# Designing a minibinder against an Asgard 4Fe-4S ferredoxin

The target is a 4Fe-4S ferredoxin from the Asgard group.

Target sequence: MIREKGRLLLVGSCMMSRYPEIVEEHVKRKGGYAILQVCLEETHVNQAGFKIGSIVRYSNLEEVVALTVDGSPHCVQLHFVIEDIKRHFTPDVETDHYVVERGKVHQISPKAVKRARHLSKIQKMFDKG

Starting binder sequence: GYYEIRVGRRRLRLSEREMRRLLASPNRYVENHEYRFTVTRRGDTLFVLHDGRLWRVPLRDVRYRN

All structures and binding effects described here were computed, not measured.

## Y29W + R53W + L54R

In the starting binder, the first template, Y29 lay against the target's S17, R53 grazed I35, and L54 covered M16, V23 and E24. The variant underperformed badly in silico and had no reliable pose. Arginine probably suited the largely nonpolar patch under position 54 poorly, though either tryptophan could have contributed.

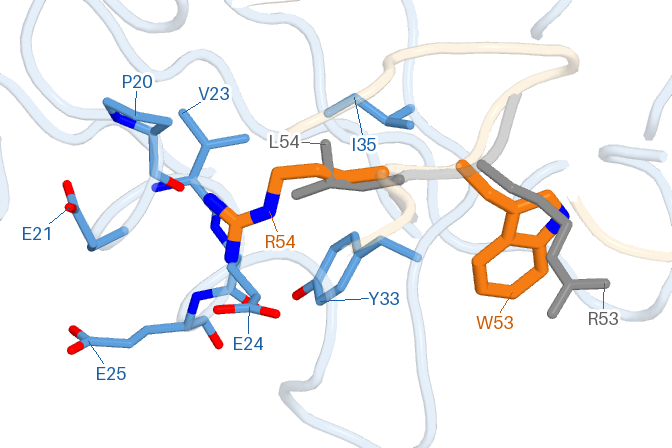
L54R and R53W on the template's pose near target V23, E24 and I35, with old side chains gray, new ones orange and target residues blue. Only one of the repeated predictions is pictured each time, with dashes for its possible hydrogen bonds; some don't hold up in repeat predictions, and the text doesn't count them.

## G52V + R56L

Binder G52 made a backbone hydrogen bond with target I35, and R56 formed a salt bridge with target E24. In silico, this variant underperformed the template, and its placement was uncertain. Leucine cannot form that salt bridge, and branched valine may have strained the loop.

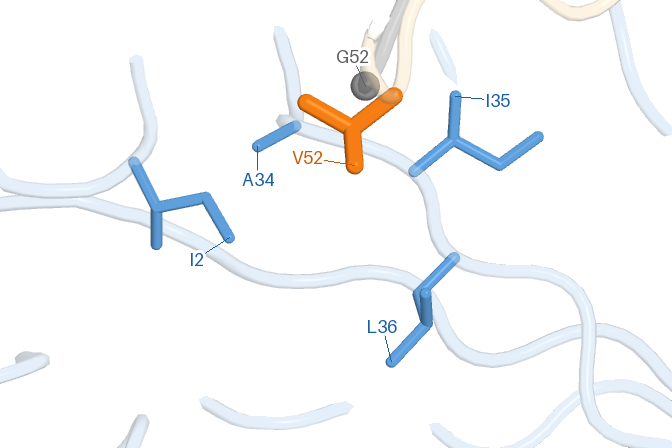
G52V on the template's pose, beside target A34, I35 and L36.

## Y29Q + L49W

The binder's Y29 touched target S17, while L49 rested on M16 and I35. These changes underperformed by a wide margin in silico, leaving no dependable pose. Tryptophan may have been too bulky for the leucine's place, but its effect was not separated from losing the tyrosine.

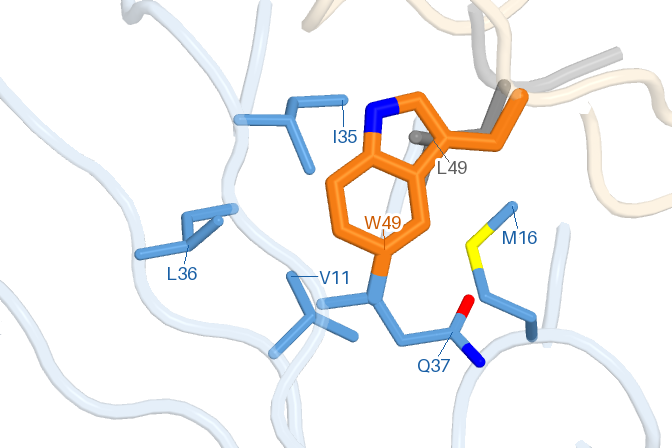
L49W near target M16, I35 and Q37.

## T38Q + R42W + R56D

Binder T38 hydrogen-bonded to target Q37. R42 touched the target's P20, bonded to the R18 backbone and paired with E21, while R56 paired with E24. The variant underperformed severely in silico and could not be placed with confidence. Removing both arginines and adding an aspartate likely spoiled the charge match with the target's acidic helix.

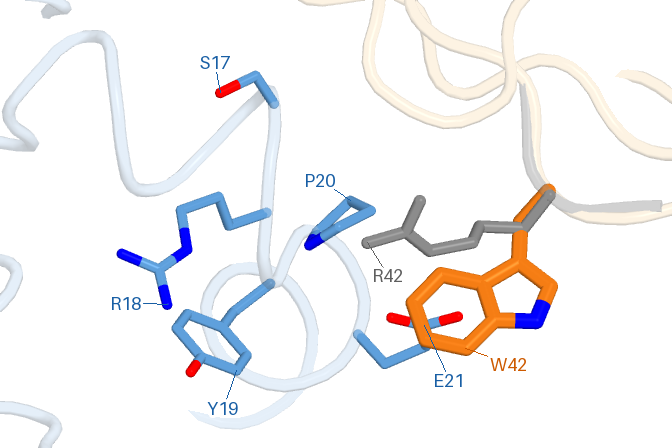
R42W on the template's pose, near target R18, P20 and E21.

## Y29E + L54E

Binder Y29 met target S17, and L54 sat over M16, V23 and E24. Strong underperformance in silico followed, with no trustworthy pose. A glutamate at 54 would face nonpolar side chains and a like charge, both plausibly costly.

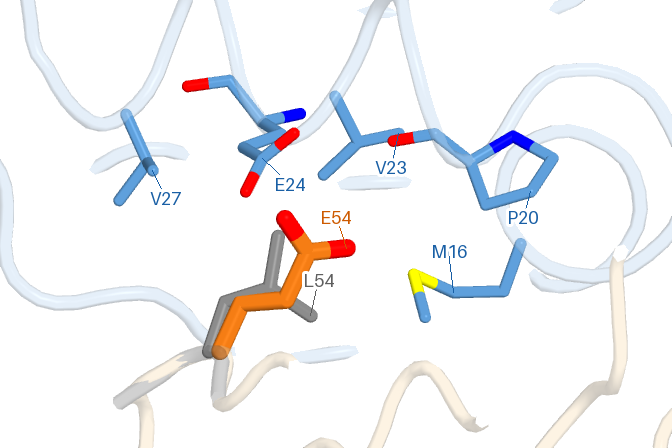
L54E on the template's pose, facing target M16, V23 and E24.

## N27G + G52Y

Binder N27 only brushed target S17, and G52 held target I35 through its backbone. The pair outperformed the template in silico and replaced it. Y52 kept the backbone bond and added packing on the target's A34 and L36, while G27 remained marginal. The ring's coverage of this nonpolar strand was the likelier benefit, though neither change was tested alone.

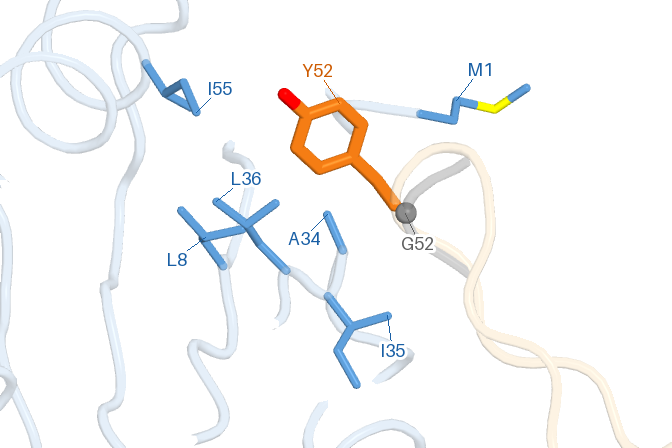
G52Y beside target A34, I35 and L36.

## Y29F + E31Q + R56M

In the new template, Y29 lightly touched the target's S13, S17 and Q37, E31 sat near the like-charged E42, and R56 paired with E24. This combination underperformed heavily in silico and yielded no clear pose. Any relief of repulsion at 31 was perhaps outweighed by losing the salt bridge or the tyrosine hydroxyl.

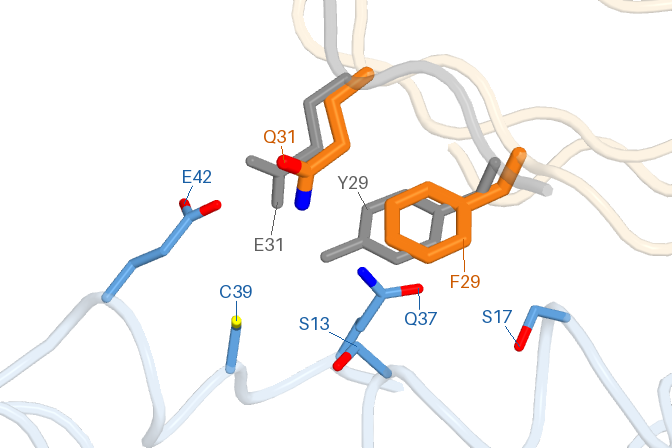
Y29F and E31Q near target S17, Q37 and E42.

## R28H + T38S + F47A

Binder R28 had no steady target contact, T38 grazed target Q37, and F47 covered P20, E21 and E24. In silico the variant fell far below the template. S38 hydrogen-bonded to Q37, but A47 scarcely reached M16, and the binder's R42 and L54 lost contacts. Alanine probably left too little side chain against the helix.

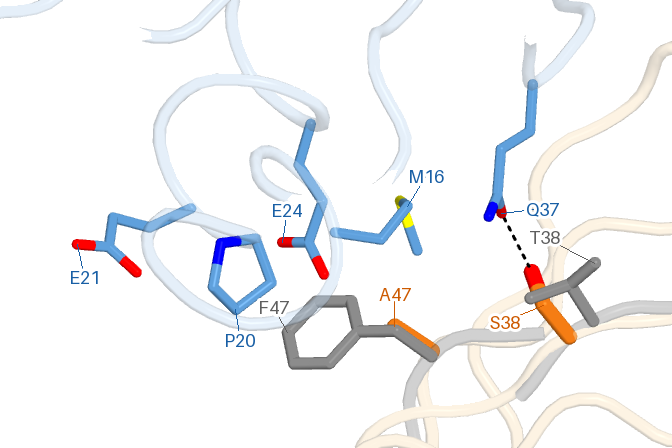
F47A and T38S with target M16, P20, E24 and Q37.

## H33R + T38R + Y52G

Binder H33 made no lasting target contact, T38 skimmed target Q37, and Y52 lay on A34 and L36. The result underperformed in silico. R38 packed against Q37 and R33 stayed free, while G52 retained only the backbone bond to I35. This supported, without proving, the value of the tyrosine's packing.

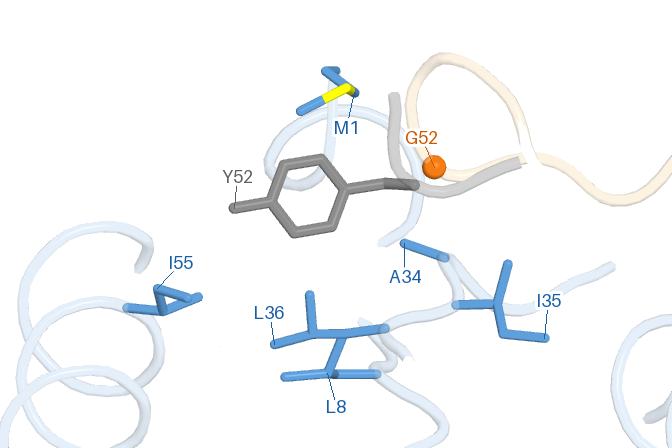
Y52G next to target A34, I35 and L36.

## F47I + D61E

The binder's F47 rested on target P20, E21 and E24, whereas D61 had no steady partner. Together the changes underperformed in silico. I47 packed on M16 instead. Binder E31 gained a hydrogen bond to target Q37, but R42 lost packing on E21 and L54 on V23, so looser coverage of the helix may have been responsible.

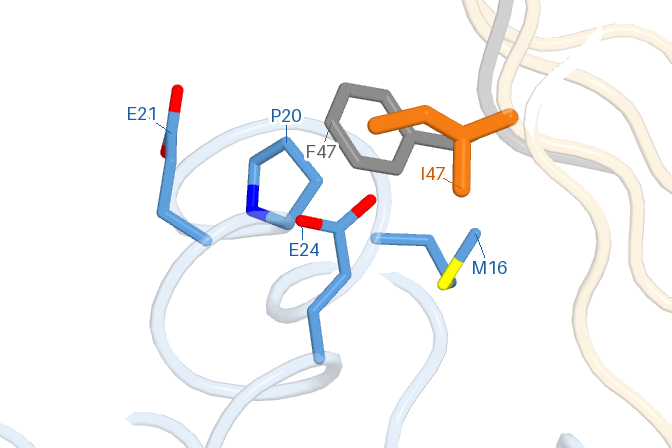
F47I near target M16, P20, E21 and E24.

## T40V + F47I + R60S

Binder T40 touched target M16 and P20, F47 touched P20, E21 and E24, and R60 made no stable contact. This variant outperformed in silico and became the template. V40 and I47 both packed on P20, with I47 also reaching E24. Binder E31 and T38 gained hydrogen bonds to target Q37, and L54 reached I35. Since F47I had also appeared in an underperformer, its value seemed to depend on context, perhaps on a nonpolar neighbor at 40.

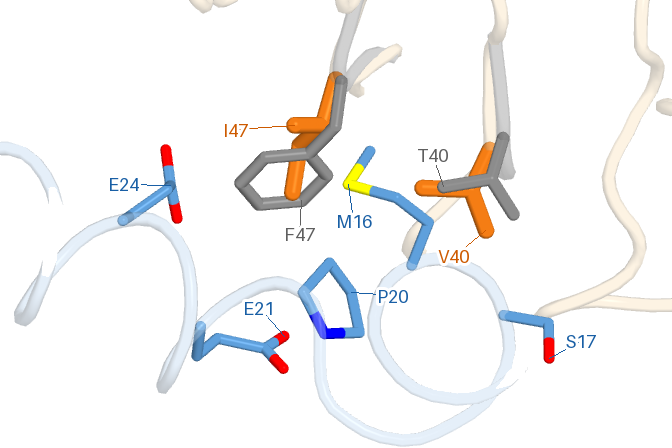
F47I and T40V around target M16, P20 and E24.

## I47L + R53E

Binder I47 lay on target P20 and E24, and R53 barely met I35. The variant underperformed sharply in silico. L47 kept only P20, and E53 grazed M1 and I35. Binder R42 lost its bond to the target's R18 backbone, and L54 lost M16 and V23. Isoleucine's shape may have fitted better, although the charge reversal could also have mattered.

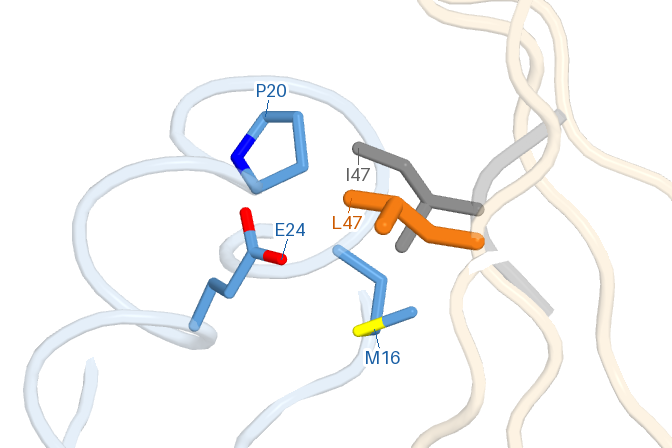
I47L facing target M16, P20 and E24.

## Y29I + R42Y + L54H

Binder Y29 touched target S17, R42 engaged R18, P20 and E21, and L54 spanned M16, V23, E24, V27 and I35. In silico, these changes underperformed greatly, and no convincing pose emerged. Giving up a salt bridge and putting polar histidine on the broad nonpolar patch were both likely costs.

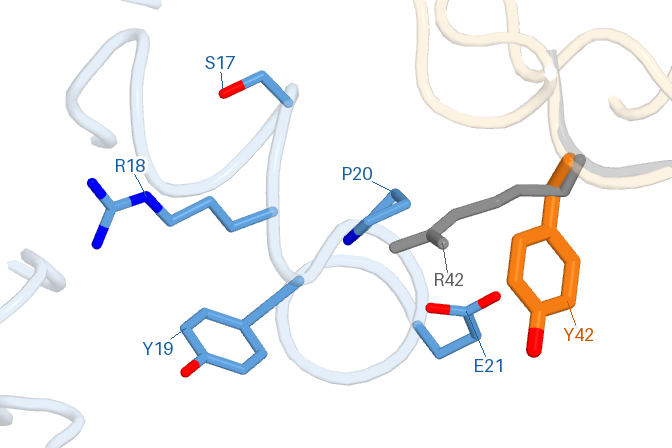
R42Y on the template's pose, near target R18, P20 and E21.

## Y29S + I47K + Y52F

The binder's Y29 contacted target S17, I47 contacted P20 and E24, and Y52 covered A34 and L36. The variant underperformed by a large margin in silico. Yet S29 still met S17, K47 formed salt bridges with E21 and E24, and F52 added M1, I2, L8 and I55. These gains may not have offset the lost packing of position 47 on P20 and of binder L54 on V27 and I35.

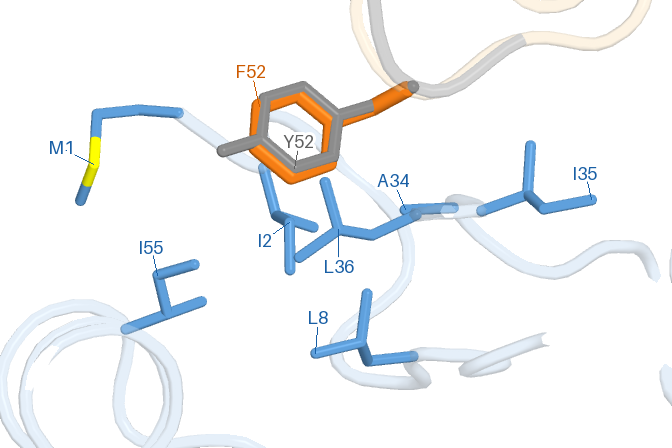
Y52F among target M1, I2, L8, A34, L36 and I55.

## R28G + D61E

Neither R28 nor D61 of the binder touched the target steadily. The variant outperformed in silico and was carried forward as the template. The new residues also stayed clear of the target, but binder Y29 gained packing on target M16 and a hydrogen bond to Q37. Glycine may have let the neighboring tyrosine settle, though the two changes were not separated.

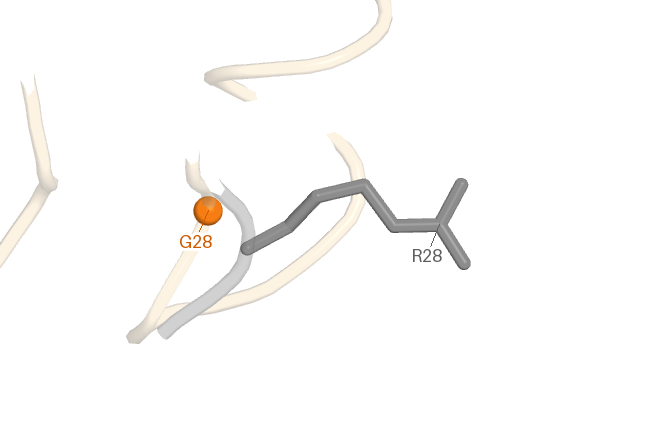
R28G, with no target residue near enough to draw.

## E31A + L49K + Y52K

Binder E31 hydrogen-bonded to target Q37 near E42, L49 packed on M16 and I35, and Y52 held the I35 backbone while touching L36 and I55. Underperformance in silico was severe, and the pose was unresolved. Two lysines on nonpolar surfaces probably carried a high cost for shedding water.

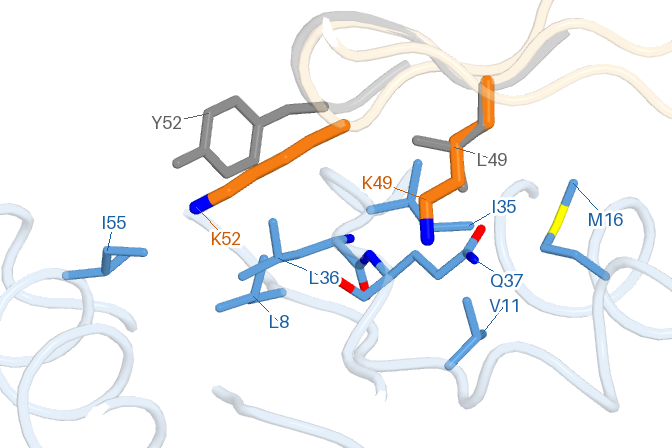
Y52K and L49K on the template's pose, near target M16, I35, L36 and I55.

## E31S + R53Y

Binder E31 bonded to target Q37 despite the nearby E42, and R53 brushed I35. This pair underperformed the template in silico. S31 had no steady contact, Y53 only grazed M1, K5 and I35, and binder T38 lost its packing on M16. The glutamate's hydrogen bond may have been worth more than its repulsion cost.

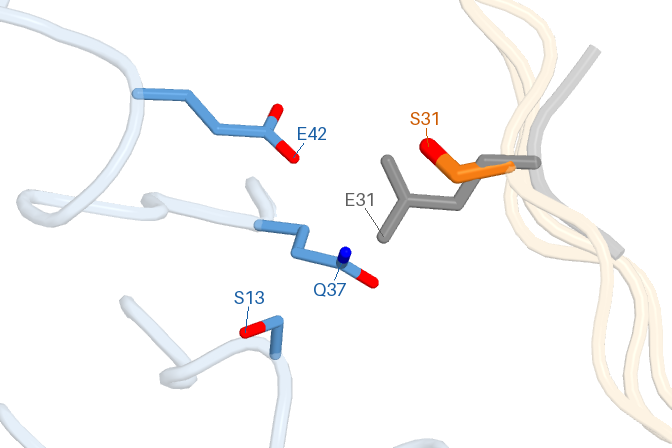
E31S near target S13, Q37 and E42.

## Y29E + R56S

Binder Y29 packed on target M16 and S17 and bonded to Q37, while R56 lay against E24 in a salt bridge. The variant underperformed drastically in silico, with no credible pose. Glutamate lacks the ring and serine the positive charge, so either loss could explain it.

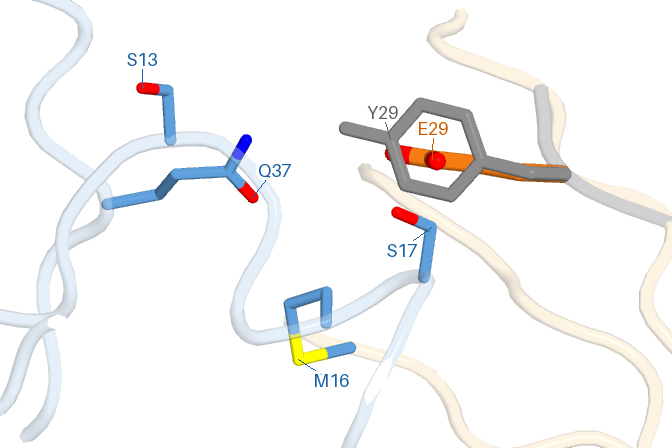
Y29E beside target M16, S17 and Q37.

## Y29R + R36K + L49M

Binder Y29 engaged target M16, S17 and Q37, R36 sat near the like-charged K51, and L49 covered M16 and I35. In silico, the changes underperformed substantially. R29 hydrogen-bonded to S17 and Q37, K36 had no steady contact, and M49 kept the leucine's partners while adding Q37. Positions 29 and 38 both lost packing on M16, a possible cause, although V40 gained it.

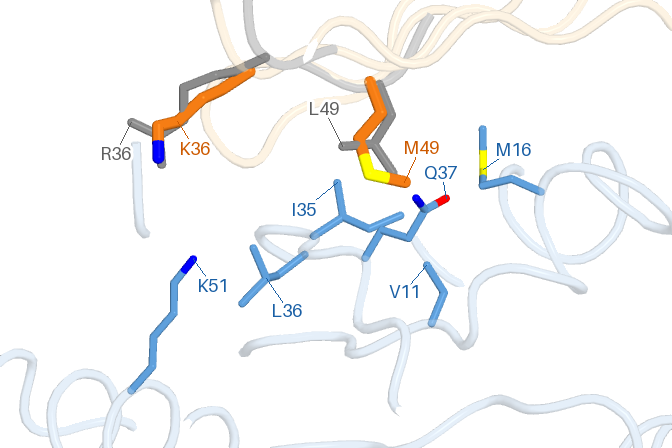
L49M and R36K with target M16, I35, Q37 and K51.

## The final design

The best design carried N27G + R28G + T40V + F47I + G52Y + R60S + D61E. It far outperformed the starting binder in silico, and its interface was predicted with confidence.

Final binder sequence: GYYEIRVGRRRLRLSEREMRRLLASPGGYVENHEYRFTVVRRGDTLIVLHDYRLWRVPLSEVRYRN

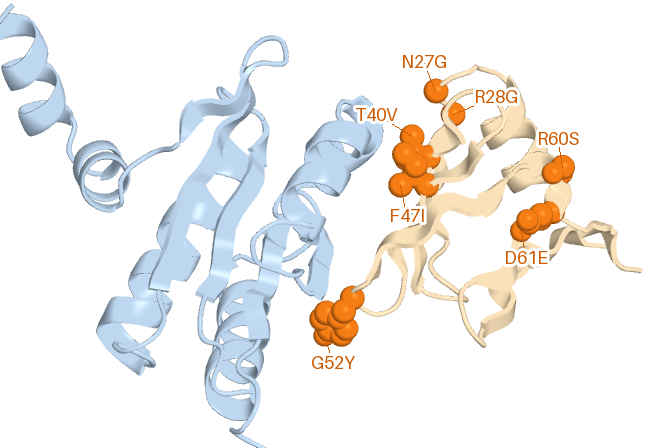
The final complex, with the target pale blue, the binder pale orange and side chains changed from the start as orange spheres.

## What this target wants from a binder

The predictions favored a nonpolar center, with binder L49 and L54 over the target's M16 and I35, and L54 extending to V23 and V27. Beside them, the branched V40 and I47 covered target P20. Binder Y52 combined a backbone bond to target I35 with aromatic packing on L36 and I55.

At the edges, the predictions favored arginines at binder positions 42 and 56, paired with target E21 and E24, and hydrogen bonds from binder Y29, E31 and T38 to target Q37. Every variant that replaced Y29, R42, L49, L54 or R56 underperformed, although each carried other changes too.

The modelled results argued against charged or oversized residues in the center, shrinking position 47 to alanine, and trading established packing for extra polar contacts.